How does a small protein grip a surface where greasy side chains lie among charged ones? That is the problem posed by this site on a bacterial plasmid stabilization protein. It spans helices and a strand, mixing leucine, valine and isoleucine with acidic and basic residues that are costly to bury without a partner.

The target sequence: MPAYKVSITSAAERDIDESVKYICRDNTAAADKWLREILDRIAFLEKFPARAPRIPEFSAVGEDYRHLVFRNHRIVFRIKGKAVIVMRVVHSARLLELDEHRE

The starting binder, an 81-residue miniprotein: MSKEKIEELAEKYFEEFKEYFRERIKESSINISVQISPRYLARSYFYIFLEKIPDKYDKEILKQLFEYLKKRFKRFIEELR

Predicted complex (target, then binder):
Amino acid sequence: MPAYKVSITSAAERDIDESVKYICRDNTAAADKWLREILDRIAFLEKFPARAPRIPEFSAVGEDYRHLVFRNHRIVFRIKGKAVIVMRVVHSARLLELDEHRE
Amino acid sequence: MSKEKIEELAEKYFEEFKEYFRERIKESSINISVQISPRYLARSYFYIFLEKIPDKYDKEILKQLFEYLKKRFKRFIEELR
């Protein structure tokens, strides 16, 4: 039974577009597969988003931020009521900071 | 190659894109389970499709082909929503 509505921010859409373009430079079939799989993983958040681990650094700011690592990328999302909002999709080795997104 | 021939080639590729996109939507649970705009999905898959077009064409032909395809895609997007 789906309990959450999942949406994607424009920042996360740009992140996905950048990753698709990057992968396409080497292999368009790999980019297609990556896109399908990342979108399917995002869609699954409608069911059990609270099973994903919280991001400890953001607990002190009172927001329910969580993350999943998938295909060397980190899907960063928050839970707000019955909404799941995908905030960023970044390479998993990148240190996640919200200072460029405080606005 | 004439403008009419480029347009004919572009329409052939655009029909291929529509079939490609339909298959991707059919395979994805995102269309049923997540409130994501069909326009966003179409844009992402269109980019990948353009990158799959063979580079066997003359540079000027390819430029005109892409211009036609992008213009046609804008109309397609309007039909989705």

All structures and all gains or losses in binding here are computed, and none has been checked by experiment. Each design makes substitutions in the binder and is compared with the current lead, initially the starting sequence.

What does Arg24→His/Val34→Ile do?

Result: Predicted binding is greatly reduced. In the binder's first helix, His24 still touches target Arg36 but loses arginine's salt bridge to target Asp32. In the loop, Ile34 keeps valine's contact with target Ala43 but not with Val6. Either loss could matter, and the pair is dropped.

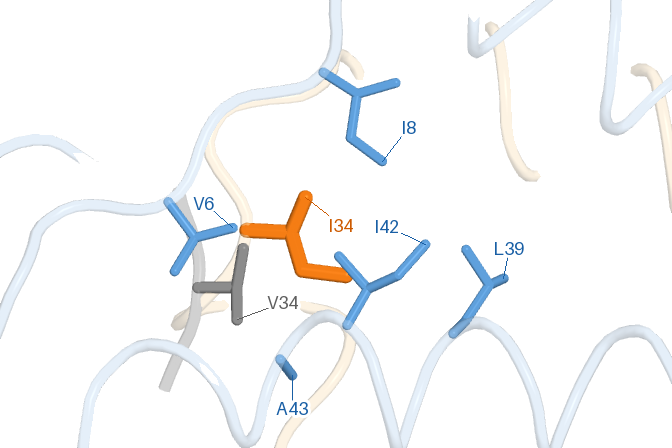
Val34→Ile near target Val6, Ile8 and Ala43, with the old side chain gray, the new one orange and target residues blue. These views use one predicted model apiece and draw its polar contacts as dashes; only those that persist from model to model count as bonds in the text.

How does Arg24→Phe/Lys52→Ser fare?

Result: The pair is predicted to be neutral and is not kept. Phe24 lies against target Arg36 without the Asp32 salt bridge, and Ser52, in the second helix, only grazes target Thr28, where lysine rested. Relief of the repulsion between the arginines, and a new salt bridge from binder Glu27 to Arg36, may compensate.

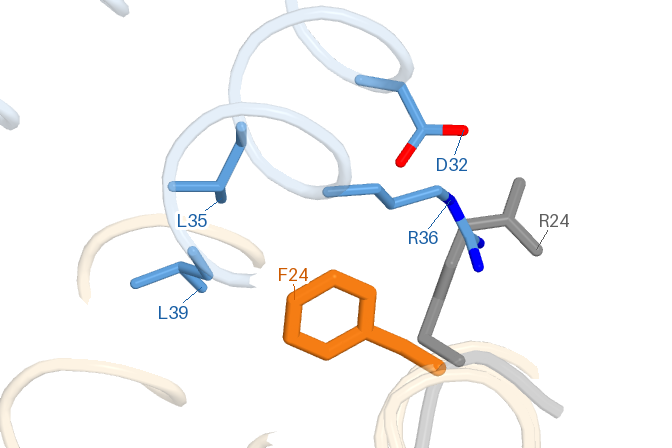
Arg24→Phe beside target Asp32 and Arg36.

What happens with Tyr20→Asp?

Result: Predicted binding is reduced, so the tyrosine stays. From the first helix it donates a hydrogen bond to target Asp32, whereas aspartate makes no lasting contact. Binder Lys52 now pairs with Asp32, but a second negative charge nearby is probably unwelcome.

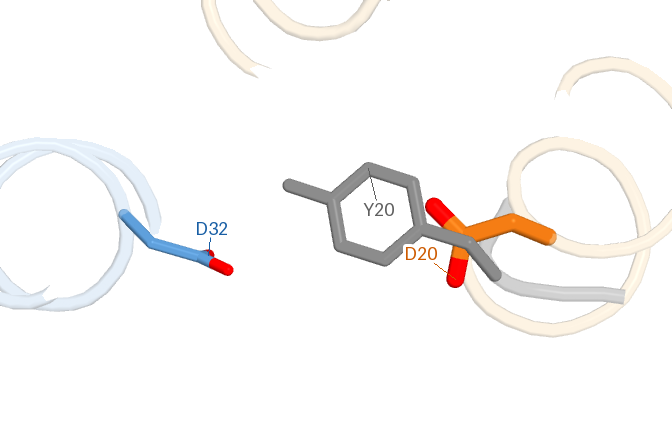
Tyr20→Asp near target Asp32.

And with Tyr20→Leu/Glu51→Gln?

Result: Predicted binding is essentially unchanged, as is the current lead. Leu20 also gives up the hydrogen bond, and binder Lys52 again turns to target Asp32. Gln51, in the second helix, touches target Thr28 as well as Cys24. The hydrogen bond looks dispensable here, suggesting that aspartate's drawback is its charge.

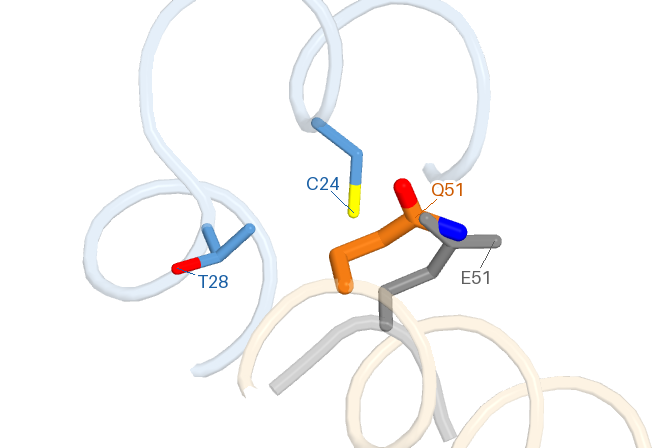
Glu51→Gln beside target Cys24 and Thr28.

What is the effect of Tyr20→His?

Result: This substitution is predicted to be neutral and is not adopted. Histidine preserves the hydrogen bond to target Asp32, so a smaller polar ring apparently serves about as well.

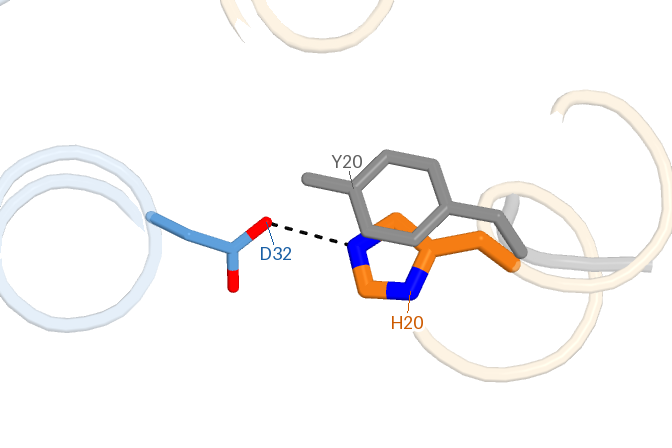
Tyr20→His near target Asp32.

What comes of Tyr45→Met/Tyr47→Ala in the second helix?

Result: The pair is predicted to be deleterious and is set aside. Met45 hardly reaches target Leu35, which the tyrosine lay against. Tyr47 covered target Val20, Lys21 and Cys24, but alanine retains only Lys21. Lost nonpolar contact is the likely cost, though it cannot be divided between the two.

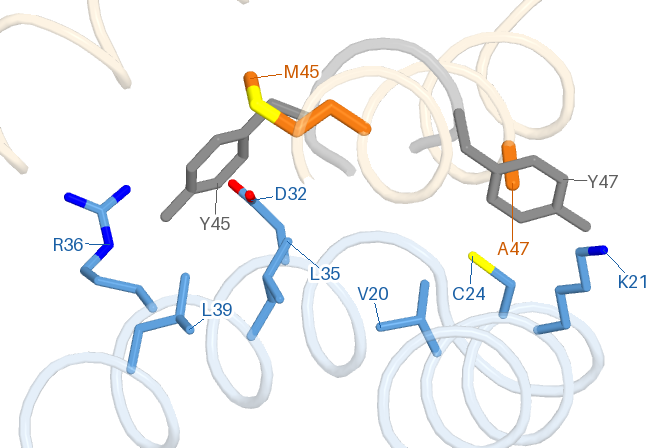
Tyr45→Met/Tyr47→Ala with target Val20, Lys21, Cys24 and Leu35.

How does Tyr45→Met/Tyr47→His compare?

Result: Predicted binding is again lower than for the current lead, which stands. His47 touches target Lys21 and forms a hydrogen bond to Asp17, but leaves Val20 and Cys24. Met45 again skims target Leu35. The new polar bond does not appear to repay these losses.

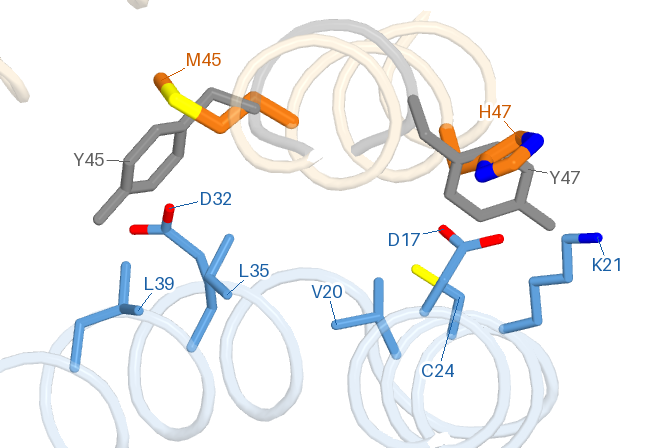
Tyr45→Met/Tyr47→His with target Asp17, Val20, Lys21, Cys24 and Leu35.

What follows from Ile30→Val/Ile48→Thr?

Result: The pair is predicted to be strongly deleterious and is discarded. In the current lead, the loop's Ile30 touches target Leu39, and Ile48, in the second helix, nestles against target Val20, Ala31 and Asp32. The new complex cannot be modelled reliably, so its contacts are unknown. A smaller, polar threonine may suit this largely greasy patch poorly.

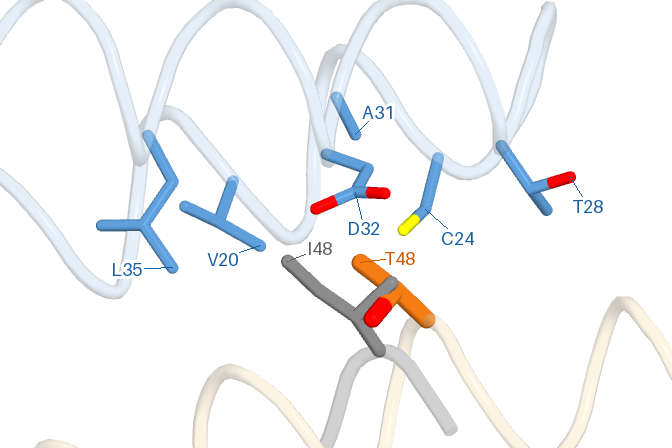
Ile48→Thr among target Val20, Ala31, Asp32 and Leu35.

What about Ile48→Trp/Glu51→Ala?

Result: Predicted binding falls sharply, and neither substitution is kept. Again no dependable placement of the binder emerges. Tryptophan may be too bulky for the space isoleucine fills, but alanine simultaneously removes the glutamate that rested on target Cys24, so the cause is not isolated.

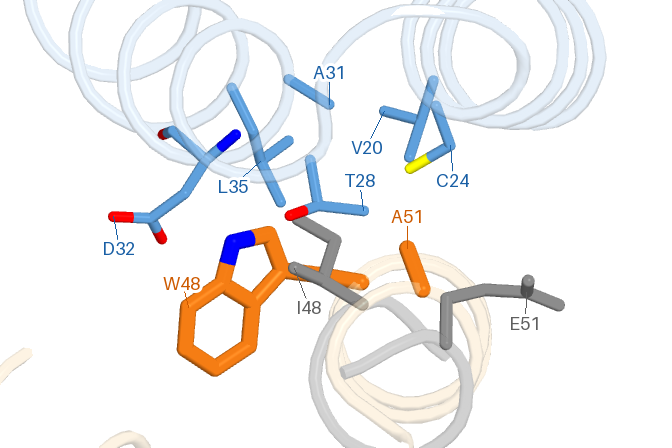
Ile48→Trp/Glu51→Ala with target Val20, Cys24, Ala31 and Asp32.

Where does Leu41→Arg/Ile48→Met lead?

Result: A large loss of binding is predicted, and the current lead holds. Arg41, in the second helix, meets target Leu39, which leucine only brushed. Met48 extends isoleucine's contacts to target Cys24, Thr28 and Leu35. However, the binder sits differently, losing its Tyr20 hydrogen bond and its contacts from Tyr47 to target Cys24 and from Lys52 to target Thr28. Local gains may come at the expense of overall fit.

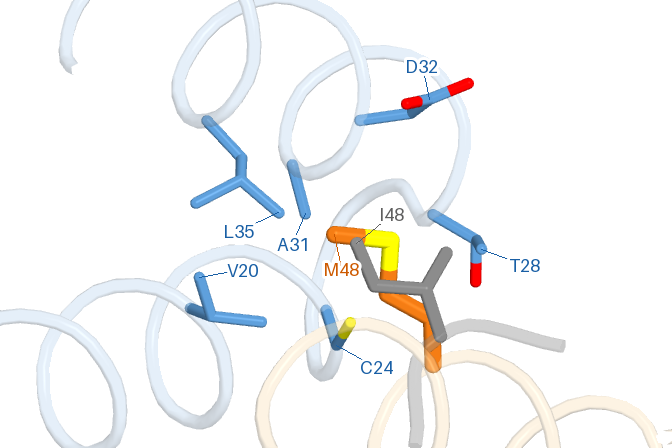
Ile48→Met among target Val20, Cys24, Thr28, Ala31, Asp32 and Leu35.

What does Arg43→Lys/Tyr45→Met bring?

Result: Predicted binding is reduced, and the pair is left behind. Arg43, in the second helix, forms a salt bridge with target Asp17, but lysine makes no persistent contact despite its matching charge. Met45 also recedes from target Leu35, so either substitution could be responsible.

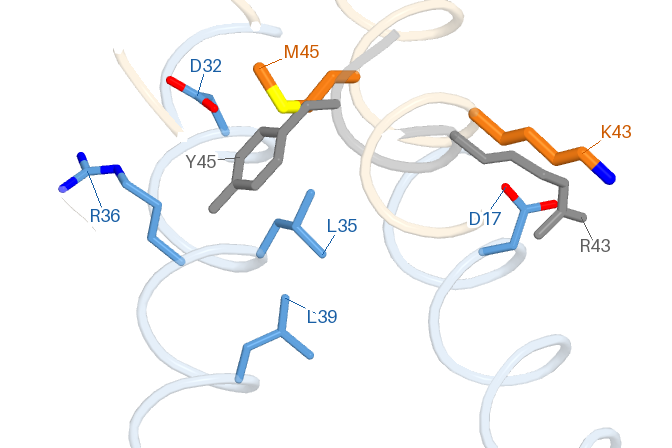
Arg43→Lys/Tyr45→Met with target Asp17 and Leu35.

How does the interface respond to Tyr40→Glu/Tyr45→Leu?

Result: This design is predicted to be deleterious and is not retained. Both second-helix positions keep their target partners, Glu13 for Glu40 and Leu35 for Leu45. Setting one glutamate against another is plausibly unfavorable, and leucine offers less surface than a ring.

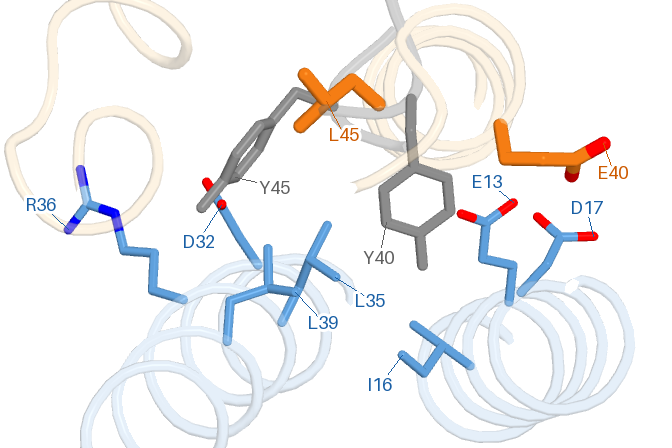
Tyr40→Glu/Tyr45→Leu with target Glu13, Asp17 and Leu35.

What is the effect of Tyr20→Lys/Arg43→Thr?

Result: Predicted binding drops steeply, so the current lead remains. The substitutions replace the side chains bonded to target Asp32 and Asp17, and the modelled complex is too uncertain to read. Threonine cannot form the Asp17 salt bridge, but lysine's share of the loss is unknown.

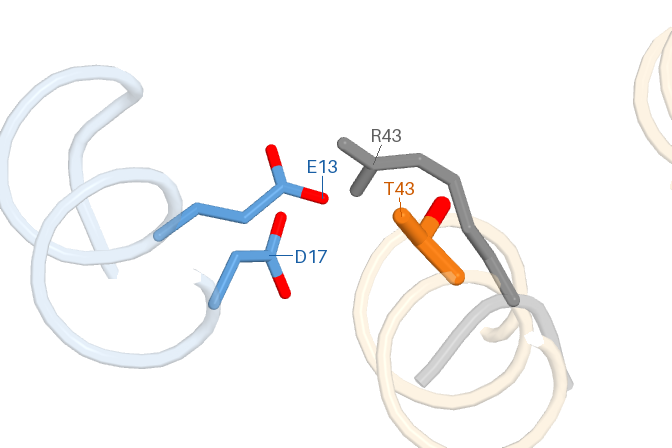
Arg43→Thr near target Glu13 and Asp17.

What happens with Ser33→Asn/Glu51→Ala?

Result: Predicted binding is greatly improved, and this design becomes the current lead. In the loop, Ser33 made a hydrogen bond to target Glu46; Asn33 instead pairs backbone to backbone with Val6 in the target's strand. Binder Asn31 takes over Glu46, and the backbone of binder Ser29 bonds to target Asp40, while Ile30 leaves target Leu39. Ala51 only lightly touches target Cys24 and Thr28. The rearranged loop is a plausible source of the gain, but neither substitution is tested alone.

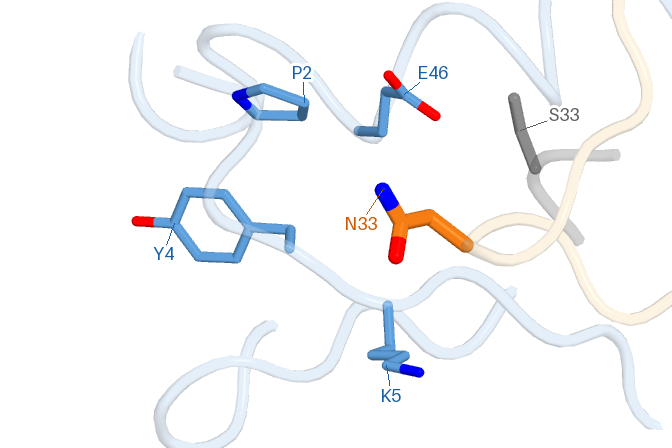
Ser33→Asn near target Tyr4, Lys5 and Glu46, with the old binder laid onto the new pose.

What does Tyr45→Met do by itself?

Result: It is predicted to be strongly deleterious and is rejected. In the current lead, Tyr45 spreads across target Leu35, Arg36 and Leu39, while methionine keeps only a faint touch on Leu35. A broad ring seems to matter here, and this substitution may have contributed to the losses in earlier designs containing it.

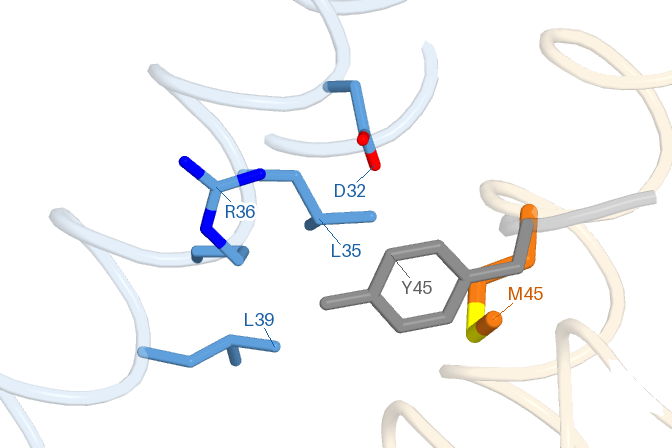
Tyr45→Met beside target Leu35, Arg36 and Leu39.

How does Tyr40→Phe fare?

Result: This substitution is predicted to be beneficial and joins the current lead. Both rings lie against target Glu13, Ile16 and Asp17, so the contacts do not explain the gain. Perhaps removing the hydroxyl lowers the cost of shedding water at this spot.

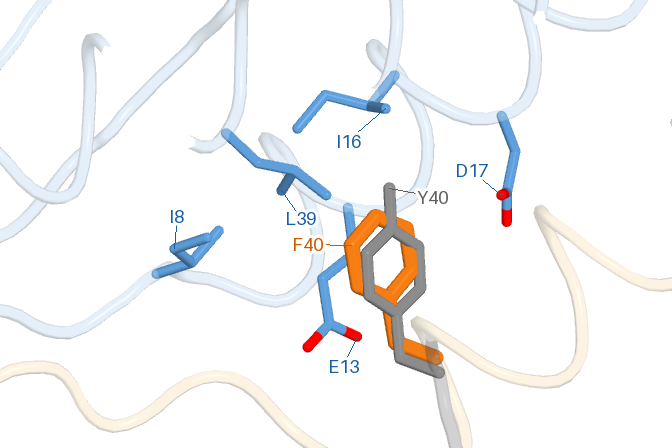
Tyr40→Phe against target Glu13, Ile16 and Asp17.

What comes of Arg24→Tyr?

Result: Predicted binding is much reduced, so arginine stays. Tyrosine touches target Arg36 but forfeits the salt bridge to Asp32. The earlier, neutral design with Phe24 also lacked that bridge, but had a different background and gained a bridge from binder Glu27 to Arg36. The value of Arg24 therefore seems to depend on context.

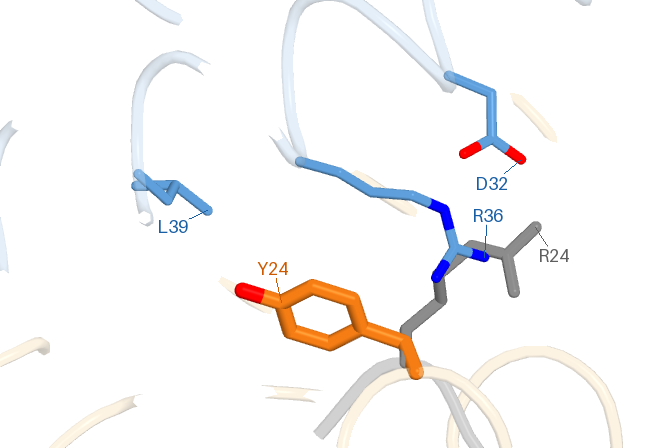
Arg24→Tyr beside target Asp32 and Arg36.

The best design overall carries Ser33→Asn/Tyr40→Phe/Glu51→Ala. Its interface is modelled with confidence, and its predicted binding is far better than the starting binder's.

Its sequence: MSKEKIEELAEKYFEEFKEYFRERIKESSININVQISPRFLARSYFYIFLAKIPDKYDKEILKQLFEYLKKRFKRFIEELR

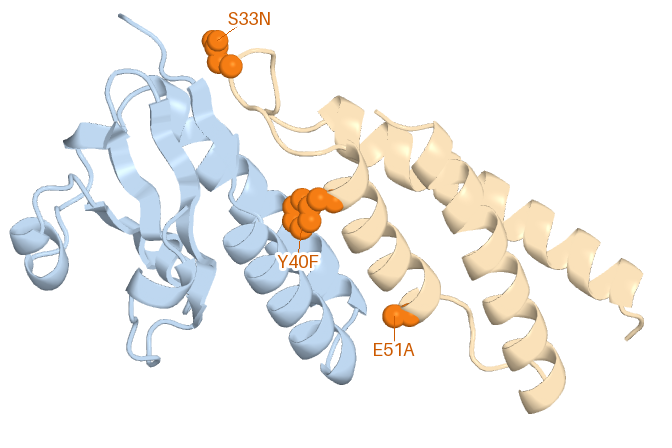
The whole final complex, with the target pale blue, the binder pale orange and side chains that differ from the start as orange spheres.

What, then, does this target want? The predictions favor a nonpolar core on the binder's second helix: phenylalanine at 40 against target Glu13, Ile16 and Asp17, and tyrosine at 45 over target Leu35 and Arg36. Ile48 against target Val20, Ala31 and Leu35, and Tyr47 against target Lys21 and Cys24, also look worth keeping, though both are altered only in pairs. A small residue suffices at 51.

Beside this core, the predictions favor a loop that pairs with the target's strand, with binder Asn33 and Gln35 bonding to the backbone of target Val6, and binder Asn31 and Asn33 reaching target Glu46. Near target Asp32, they favor arginine at 24 and accept tyrosine or histidine at 20. Designs replacing binder Arg43 fare worse, although its salt bridge is not among the final contacts. The predictions argue against acidic side chains facing the target's acids, methionine at 45, and smaller, longer or bulkier replacements for Ile48.